The binder, an antibody Fv, covers a largely helical surface of a DUF4844 domain-containing protein from Flavobacterium, where acidic side chains lie among hydrophobic and aromatic ones.

Target sequence: MSKKEDLIIKLLELKSGCKFERNESLFYSGISDNALKMHLNKLLNNSIDDFIFKIKNGADKIEFQKLIEKGVNQFNSFNLDTEERERICLYYEEIMDIIKLESSDGILNKWMYGFDF

Starting design: VH: EVQLQESGPSLVKPSQTLSLTCSVTGDSITKQYWSWIRKFPGNKLEYMGYIMPKGETYYHPSLKSRISITRDTSKNQHYLQLSSVTTEDTATYYCANFQGEYWGEGTLVTVSA VL: DIVLTQSPATLSVTPGDSVSLSCRASQSVGKELHWYQQKSHESPRLLIKYASTLLSGIPSRFSGSGSGTDFTLSINSVETEDFGMYFCQQRGTLPMTFGGGTKLEIK

A model of the two together, with the target as the first chain:
């Protein structure tokens, strides 16, 4: 069994889950607008597919970080509040855990508020 | 049920480092952002900074040269260090989750010779 | 930094009165404003998220309104347990900032 296969299985599990749903342990309200929720799920799932592709091709840290940046920037046009932006960042931290990426080197924080920290 | 508790010395001498621990029970600190806030005498609240689950931080610009927020996921704790303290750092220190739904009980830290 | 100005500084009322507390921001924060209650010797308690969203478990006599720079916390028919400090916090622009508070006290 390859380590790449294990990571891909975990990413597929994340992709198959219902995302942006109410989550009591996070005190996350969820998205009540079903059309918006489905759209954001689709964007996140497209990003997960990009990570799966890069794992199969042996990407390095910088390539994964570029995928994080590309991924979060998909959400810029939705005028999301900080609750939704935090939730999105937590999904990308979960992806980082799965792929063993230790840090986004500030990409997530910069996206959250639009500034270097 | 999520609970937070601050701990550490209640008295710190000027120029020393203030060090506090936030112990979290009822949920993993790896699931969300965590914050430190302090309340000065006179009811002035200051947001000090936050830490992300994987350890990246944000710090208030006025504190950036003196502050460190860290975590230990195996102990389910996060920590505040504030170096070179003065009497102006006397405050009640709180830990909280990012959105402010949970707060610790707070701990008064007095900076005095 | 965004300055939040709360008024009045102190509000003396009799239980049963209805009151409004003001928070005004020096520049727009959209709806990124939270309201907290803090009673003596207690930690802050989040009442309202995002200007108007009442947290679960908070009595329905509390409500919030506003956007941009002008925000209001309303308490319909104040009860004895409502006395204490009320703070607003903006969360839209770093550094996050708090208002100076309004003390709600018994007349």
């Amino acid at each position: 069994m390859s380590k790449k296969e294990d990571l891909i299985i975990k990413l597929l599990e994340l992709k198959s889950g219902c995302k942006f749903e109410r989550n009591e342990s996070l005190f996350y309200s969820g998205i009540s607008d079903n059309a918006l929720k489905m759209h954001l799920n689709k964007l996140l799932n497209n990003s997960i597919d990009d990570f799966i592709f890069k794992i199969k091709n042996g990407a390095d840290k910088i390539e994964f970080q570029k995928l994080i940046e590309k991924g979060v920037n998909q959400f810029n046009s939705f005028n999301l509040d900080t609750e939704e932006r935090e939730r999105i960042c937590l999904y990308y931290e979960e992806i980082m855990d799965i792929i063993k990426l230790e840090s986004s080197d500030g990409i997530l924080n910069k996206w959250m508020y639009g500034f270097d920290f | 049920e999520v609970q937070l508790q601050e701990s550490g010395p209640s008295l710190v001498k000027p120029s020393q480092t203030l060090s506090l621990t936030c112990s979290v029970t009822g949920d993993s600190i790896t699931k969300q952002y965590w914050s430190w806030i302090r309340k000065f005498p006179g009811n002035k609240l200051e947001y000090m900074g936050y830490i992300m689950p994987k350890g990246e931080t944000y710090y208030h610009p006025s504190l950036k040269s003196r502050i460190s927020i860290t975590r230990d996921t195996s102990k389910n704790q996060h920590y505040l260090q504030l170096s070179s303290v003065t009497t102006e750092d006397t405050a009640t220190y709180y830990c909280a989750n990012f959105q402010g739904e949970y707060w610790g009980e707070g701990t008064l830290v007095t900076v005095s010779a | 930094d965004i300055v939040l100005t709360q008024s009045p500084a102190t509000l003396s009322v009799t239980p049963g009165d209805s009151v409004s507390l003001s928070c005004r921001a020096s520049q727009s924060v959209g709806k990124e404003l939270h309201w907290y209650q803090q009673k003596s010797h207690e930690s802050p308690r989040l009442l309202i998220k995002y200007a108007s969203t009442l947290l679960s478990g908070i009595p329905s006599r509390f409500s919030g309104s506003g956007s941009g720079t002008d925000f209001t916390l309303s308490i319909n028919s104040v009860e004895t347990e409502d006395f204490g400090m009320y703070f607003c916090q903006q969360r839209g622009t770093l550094p996050m900032t708090f208002g100076g508070g309004t003390k709600l006290e018994i007349k």

Binder residues carry H: for the heavy chain or L: for the light chain, and target residues have no prefix. Numbering runs sequentially along each chain. Every structure and outcome here comes from computational prediction rather than measurement. Each trial alters the best design so far, called the reference, and is compared with it.

## Trial 1: L:E32L and L:G92S

L:Glu32 lies against Asp81 and hydrogen-bonds to the side chain and backbone of Thr82, while L:Gly92 grazes Tyr113. With these changes in place, predicted binding is far weaker than for the reference. No reliable pose emerges, but leucine cannot make glutamate's hydrogen bonds, which may contribute.

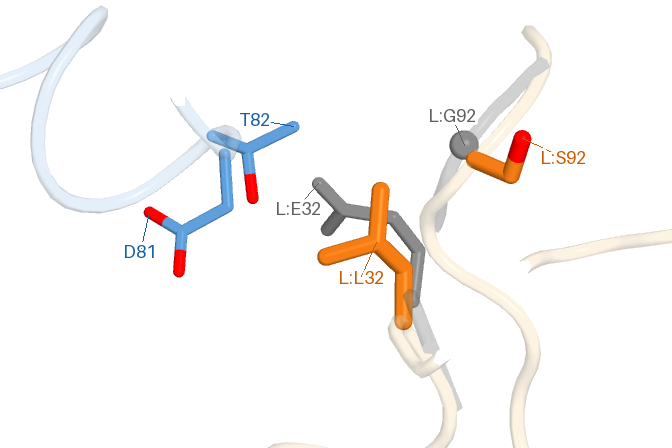
L:E32L and L:G92S near Asp81 and Thr82, with old side chains gray, new ones orange and target residues blue. Here and below, any dashes link polar atoms that lie close in one sampled model; the discussion ignores those that don't recur across predictions.

## Trial 2: H:Y33S and L:E32D

H:Tyr33 rests on Glu86 and Leu90, and L:Glu32 bonds to Thr82. With both shortened, the modelled binder holds the target far less firmly. Its placement is uncertain, so lost ring packing and a shorter reach toward Thr82 are only possible causes.

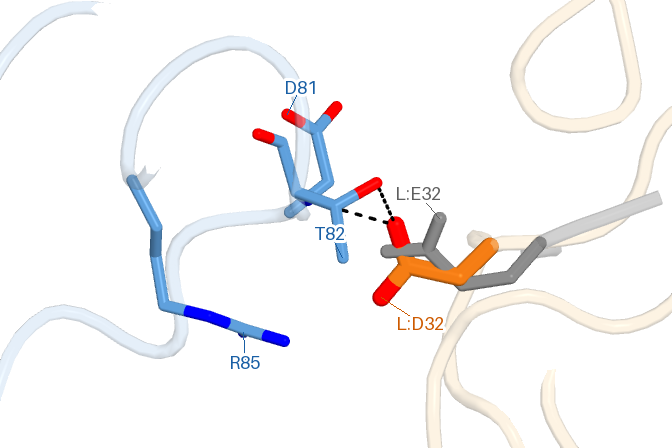
L:E32D beside Asp81, Thr82 and Arg85.

## Trial 3: H:Y50P and L:Y50L

H:Tyr50 hydrogen-bonds to Asn109, while L:Tyr50 lies against Asp81 and Glu83, bonding to Thr82 and the Glu83 backbone. Checked in silico, the pair looks like a downgrade. Proline touches Tyr113, leucine keeps only Asp81, and H:Lys54 loses its backbone bond to Glu93. The missing hydrogen bonds are a plausible cost.

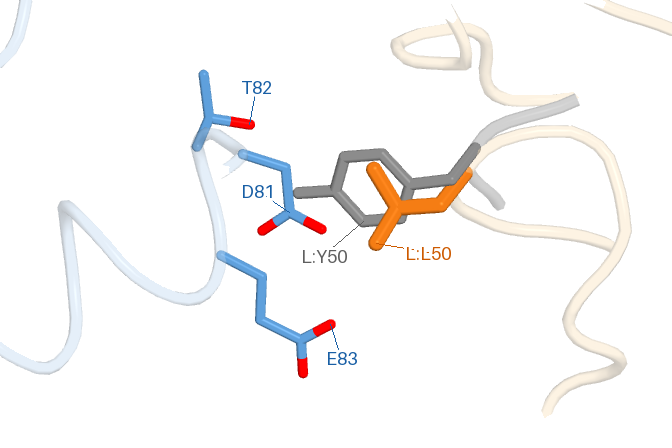
L:Y50L beside Asp81, Thr82 and Glu83.

## Trial 4: H:D27E and L:L94N

H:Asp27 just reaches Ser25, and L:Leu94 sits against Tyr113 and Phe117. These changes are expected to weaken the complex. H:Glu27 remains peripheral, L:Asn94 keeps Tyr113 but loses Phe117, and the backbone bond from L:Arg91 to Tyr113 disappears. A polar amide probably suits this aromatic patch less well than leucine.

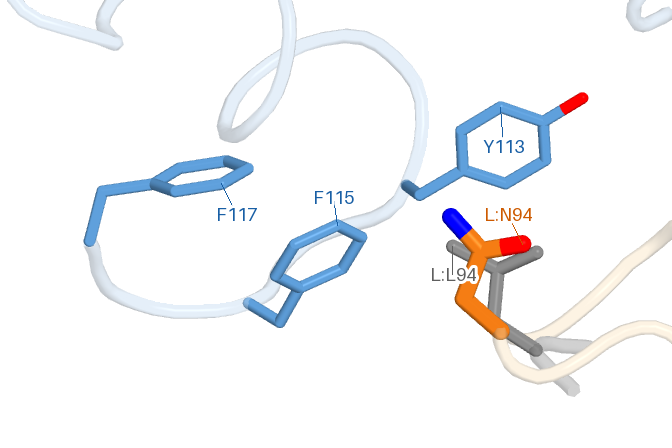
L:L94N with Tyr113, Phe115 and Phe117.

## Trial 5: H:Y50N and H:Y102H

H:Tyr50 bonds to Asn109, and H:Tyr102 leans on Phe27. With both replaced, computed binding is weaker than for the reference. Histidine retains Phe27, but asparagine bonds to Tyr113 instead of Asn109, and L:Arg91 loses its own bond to Tyr113. As in trial 3, giving up the tyrosine's hold on Asn109 may matter.

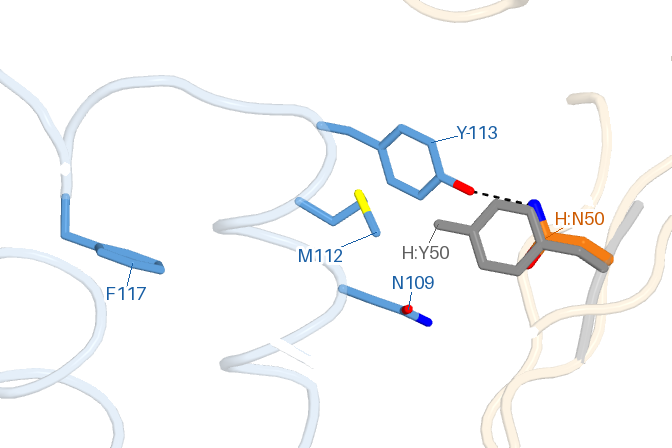
H:Y50N with Asn109, Met112, Tyr113 and Phe117.

## Trial 6: H:Y102W and L:Y50Q

H:Tyr102 touches Phe27, and L:Tyr50 spans Asp81 to Glu83. With these changes, the binder is predicted to hold the target about as firmly, so the reference stays. Tryptophan keeps Phe27, and glutamine touches only Asp81. New hydrogen bonds from H:Gln99 to the Thr82 backbone and from L:Lys49 to Ser29 may offset the losses.

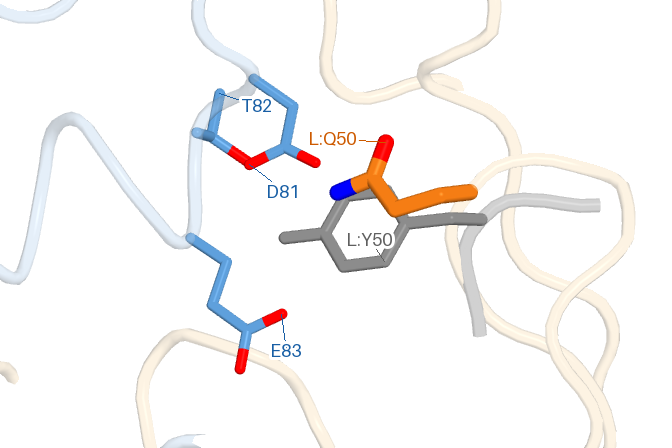
L:Y50Q beside Asp81, Thr82 and Glu83.

## Trial 7: H:F98M and H:Q99E

H:Phe98 nestles against Glu86, Met112 and Tyr113, and H:Gln99 hydrogen-bonds to Glu86. In silico, this looks like a large downgrade. The complex cannot be modelled with confidence. A new carboxylate would probably repel Glu86, and removing the ring may cost packing too.

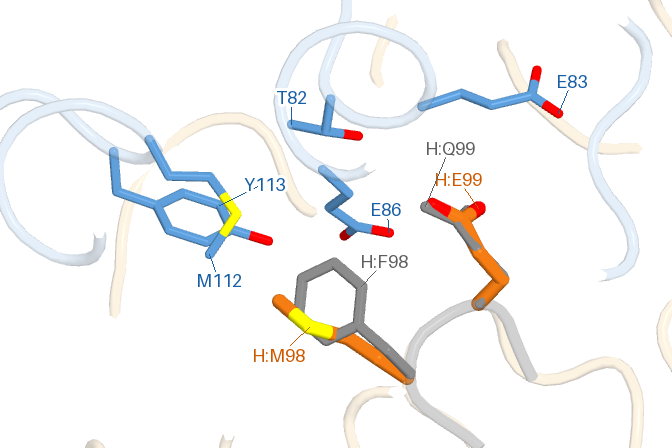
H:F98M and H:Q99E with Glu83, Glu86, Met112 and Tyr113.

## Trial 8: H:Q99R and L:Y50K

H:Gln99 bonds to Glu86, and L:Tyr50 lies against Asp81 and Glu83. The changes are expected to strengthen the complex, and both enter the reference. Arginine forms a salt bridge with Glu86 and bonds to the backbone of Leu26 and Phe27, while lysine bridges to Asp81 and Glu83. Positive charge facing an acidic patch is the likely benefit, though neither change is tested alone.

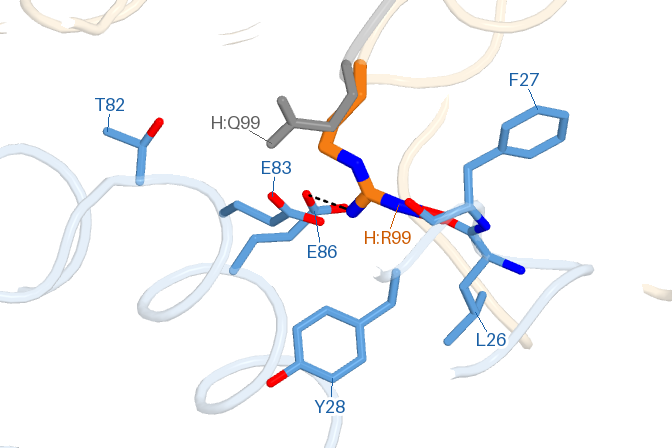
H:Q99R with Leu26, Phe27, Glu83 and Glu86.

## Trial 9: H:T57D and H:F98W

H:Thr57 bonds to Asn109 through its backbone, and H:Phe98 now contacts Glu86 and Tyr113. With this pair in place, predicted binding is weaker than for the reference. Aspartate preserves the backbone bond, tryptophan adds Thr82 and Met112, and H:Arg99 trades its Phe27 bond for Glu83. These contacts do not explain the decline.

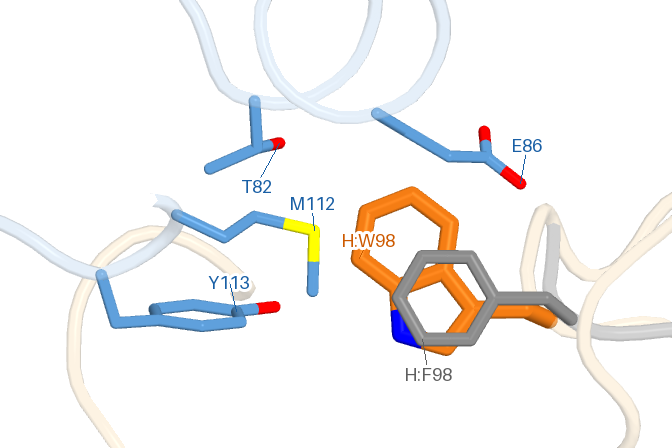
H:F98W with Thr82, Glu86, Met112 and Tyr113.

## Trial 10: H:K54W and L:E32Q

H:Lys54 runs along Glu93, Met96 and Glu102 and forms a salt bridge with Asp97. L:Glu32 bonds to Thr82 but sits near the like charge of Asp81. With both changed, the modelled binder holds the target far less firmly. No dependable pose remains. Replacing a salt-bridging lysine with a bulky ring could be responsible, as could altering Thr82's partner.

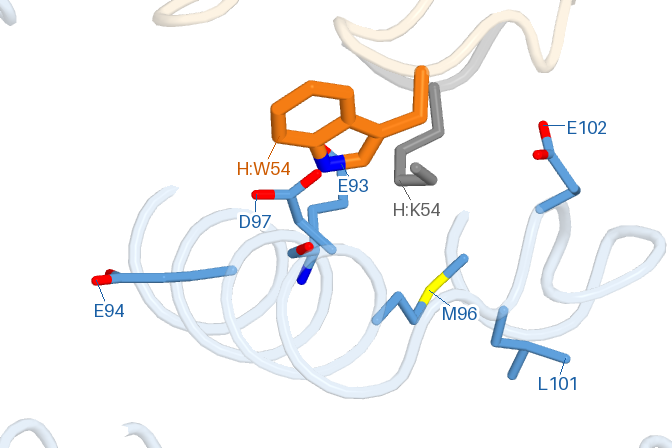
H:K54W with Glu93, Met96, Asp97 and Glu102.

## Trial 11: H:E101Y and H:Y102L

H:Glu101 and H:Tyr102 both rest on Phe27. Checked computationally, the pair looks like an upgrade, and both changes carry forward. The new side chains still meet Phe27. Together they may give its ring a more hydrophobic setting while removing a negative charge from a binder that faces an acidic surface.

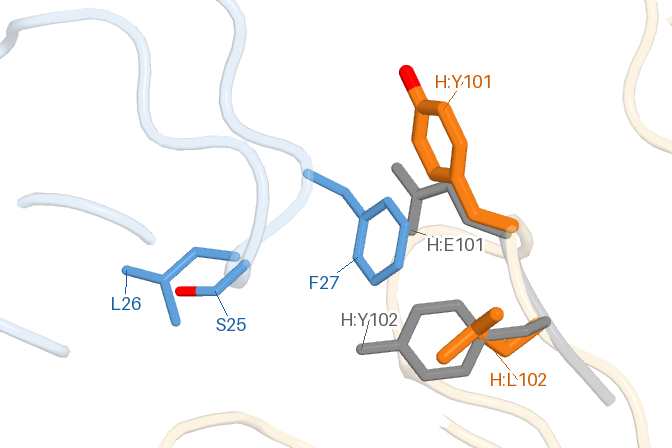
H:E101Y and H:Y102L beside Ser25, Leu26 and Phe27.

## Trial 12: H:P53A and L:R91M

H:Pro53 contacts Leu90 and Glu93, whereas L:Arg91 now only brushes Thr82 and Tyr113. These changes are expected to strengthen the complex, and both join the reference. The backbone of H:Ala53 bonds to Glu93, and that of L:Met91 to Tyr113. H:Tyr33 also gains a bond to Glu93, and H:Arg99 to Thr82. Either change may help the loops settle into better hydrogen-bonding positions.

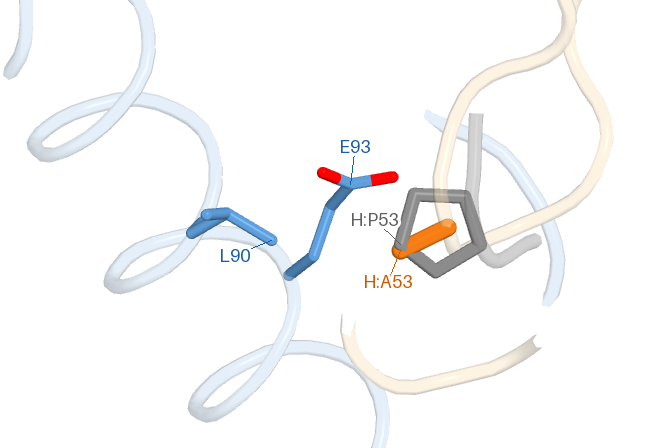
H:P53A beside Leu90 and Glu93.

## Trial 13: L:E32Q and L:M91R

L:Glu32 bonds to the side chain and backbone of Thr82, and the L:Met91 backbone to Tyr113. With these changes in place, computed binding is far weaker than for the reference. Glutamine loses the bond to the Thr82 backbone, and arginine's backbone bonds to Thr82 instead of Tyr113. H:Arg99 also loses its bonds to Thr82, suggesting a disturbed network around that residue.

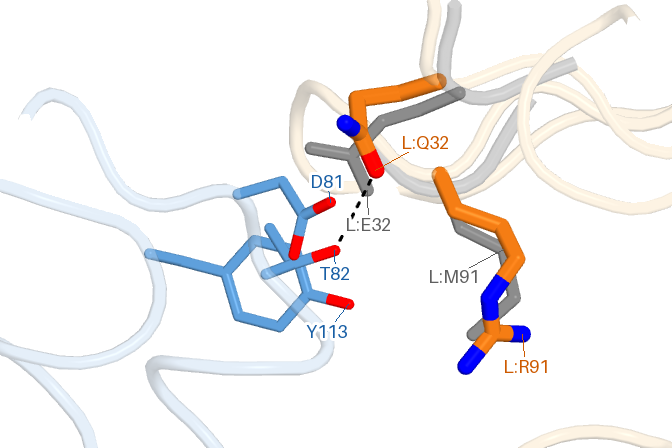
L:E32Q and L:M91R with Asp81, Thr82 and Tyr113.

## Trial 14: H:Y58R and H:Y101N

H:Tyr58 skims Asn109, and H:Tyr101 lies on Phe27. With this pair, the binder is predicted to hold the target about as firmly, and the reference stays. Arginine reaches Phe117 and bonds to the Asn109 backbone, while asparagine keeps Phe27. Both positions may be tolerant, or a gain may cancel a loss.

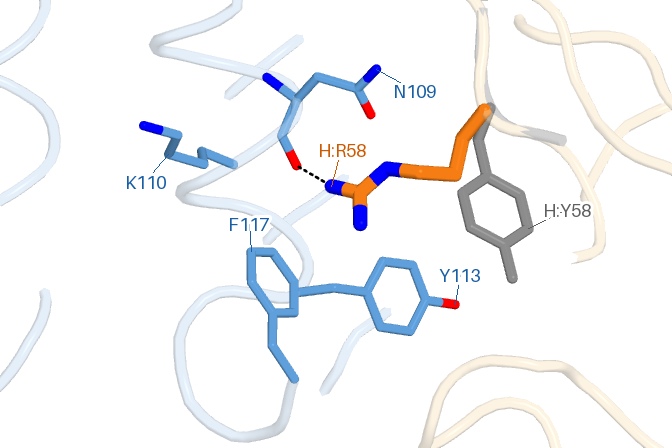
H:Y58R with Asn109, Lys110, Tyr113 and Phe117.

## Trial 15: H:R99P and L:E32D

H:Arg99 forms a salt bridge with Glu86 and, like L:Glu32, bonds to Thr82. In silico, the result looks like a severe downgrade. Proline makes no lasting contact with the target. Aspartate keeps the Thr82 bonds but lies close to Asp81. Losing arginine's interactions probably hurts, and charge repulsion may add to the cost.

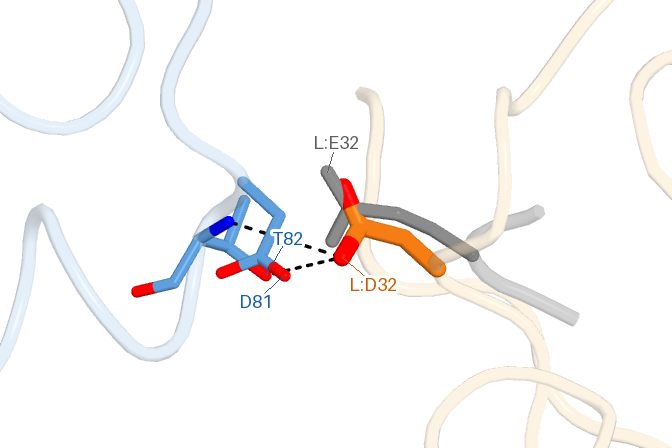
L:E32D beside Asp81 and Thr82.

## Trial 16: H:R99Q and H:Y101E

H:Arg99 engages Thr82, Glu83 and Glu86, and H:Tyr101 touches Phe27. Restoring the starting residues is expected to weaken the complex. Glutamine hydrogen-bonds to Glu86 but lacks the salt bridge and the Thr82 bonds, while glutamate still meets Phe27. Both changes make the binder more negative, which likely suits this surface poorly.

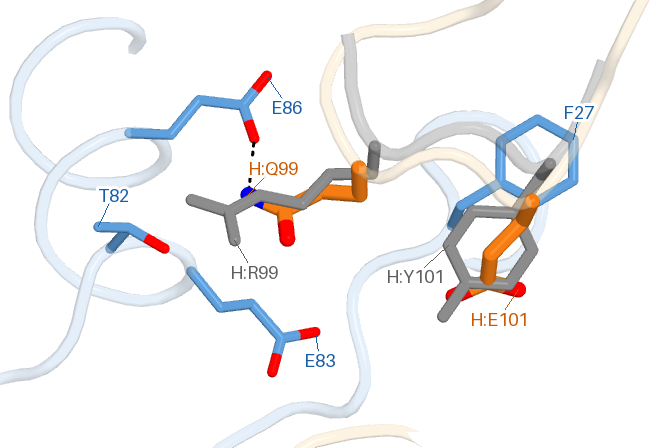
H:R99Q and H:Y101E with Phe27, Thr82, Glu83 and Glu86.

## Trial 17: H:Y33L and H:Y101L

H:Tyr33 lies against Glu86, Leu90 and Met112 and hydrogen-bonds to Glu93, while H:Tyr101 contacts Phe27. With both leucines in place, predicted binding is weaker than for the reference. Most of the packing survives, but H:Leu33 no longer reaches Glu93, so tyrosine's length and hydroxyl may be what is missed.

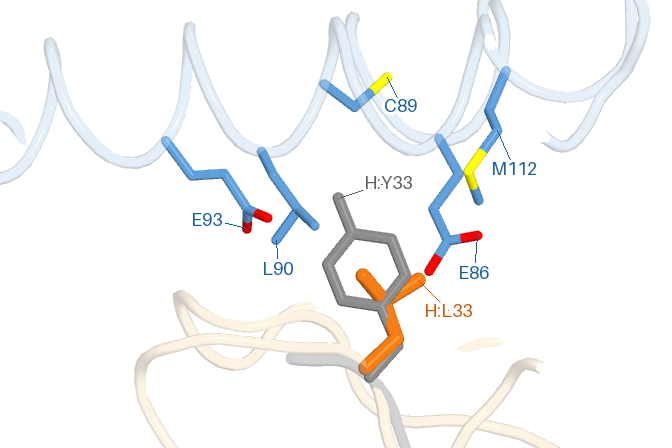
H:Y33L with Glu86, Leu90, Glu93 and Met112.

## Trial 18: H:T57E and L:E32W

The H:Thr57 backbone bonds to Asn109, and L:Glu32 bonds to Thr82. With these changes, the modelled binder holds the target far less firmly. H:Glu57 scarcely reaches Asn109, tryptophan touches only Asp81, and L:Met91 loses its bond to Tyr113. Hydrogen bonds lost on both chains probably account for the drop.

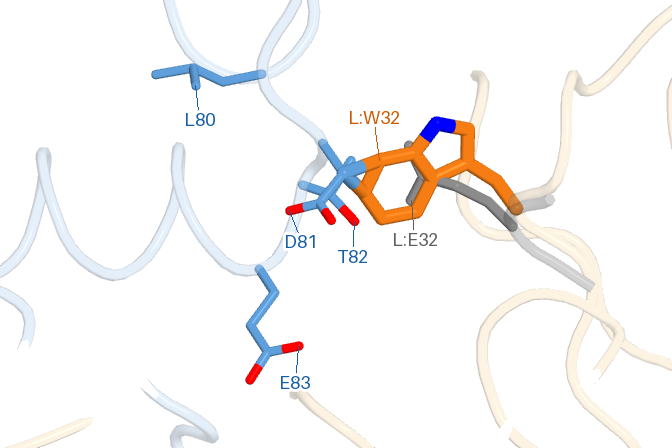
L:E32W with Leu80, Asp81, Thr82 and Glu83.

## The final design

The best design comes from trial 12 and is predicted to bind far better than the start. It carries H:P53A, H:Q99R, H:E101Y, H:Y102L, L:Y50K and L:R91M.

Final sequence: VH: EVQLQESGPSLVKPSQTLSLTCSVTGDSITKQYWSWIRKFPGNKLEYMGYIMAKGETYYHPSLKSRISITRDTSKNQHYLQLSSVTTEDTATYYCANFRGYLWGEGTLVTVSA VL: DIVLTQSPATLSVTPGDSVSLSCRASQSVGKELHWYQQKSHESPRLLIKKASTLLSGIPSRFSGSGSGTDFTLSINSVETEDFGMYFCQQMGTLPMTFGGGTKLEIK

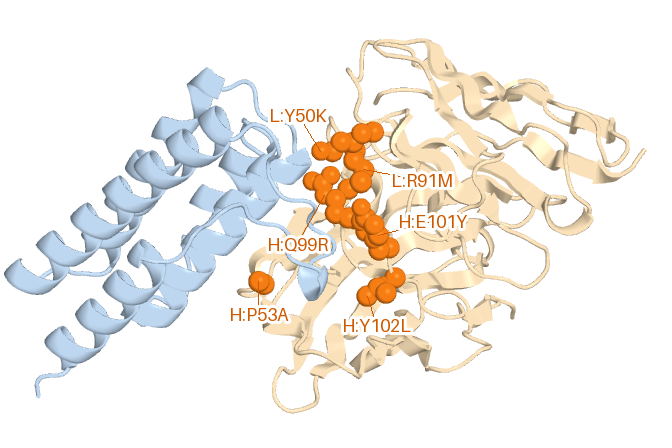
The final complex, with the target pale blue, the binder pale orange and side chains that differ from the start as orange spheres.

Because every trial pairs its changes, preferences at single positions are inferences. The predictions favor positive side chains facing the target's acids: H:Arg99 at Glu86, L:Lys50 at Asp81 and Glu83, and H:Lys54 at Asp97. Yet they also favor keeping the acidic L:Glu32, which bonds to Thr82. Every design that replaces it fares far worse, even with aspartate or glutamine.

Around these charges, the predictions favor tyrosines that both pack and hydrogen-bond, H:Tyr33 at Glu93 and H:Tyr50 at Asn109. They favor hydrophobic cover for the target's rings, from H:Phe98 and L:Leu94 at Tyr113 and from H:Tyr101 and H:Leu102 at the seemingly more tolerant Phe27. H:Ala53 and L:Met91 together add backbone hydrogen bonds. The changes to avoid are those that put an acid or proline opposite Glu86, shrink H:Tyr33 or H:Tyr50, or trade a salt bridge or hydrogen bond for bulk.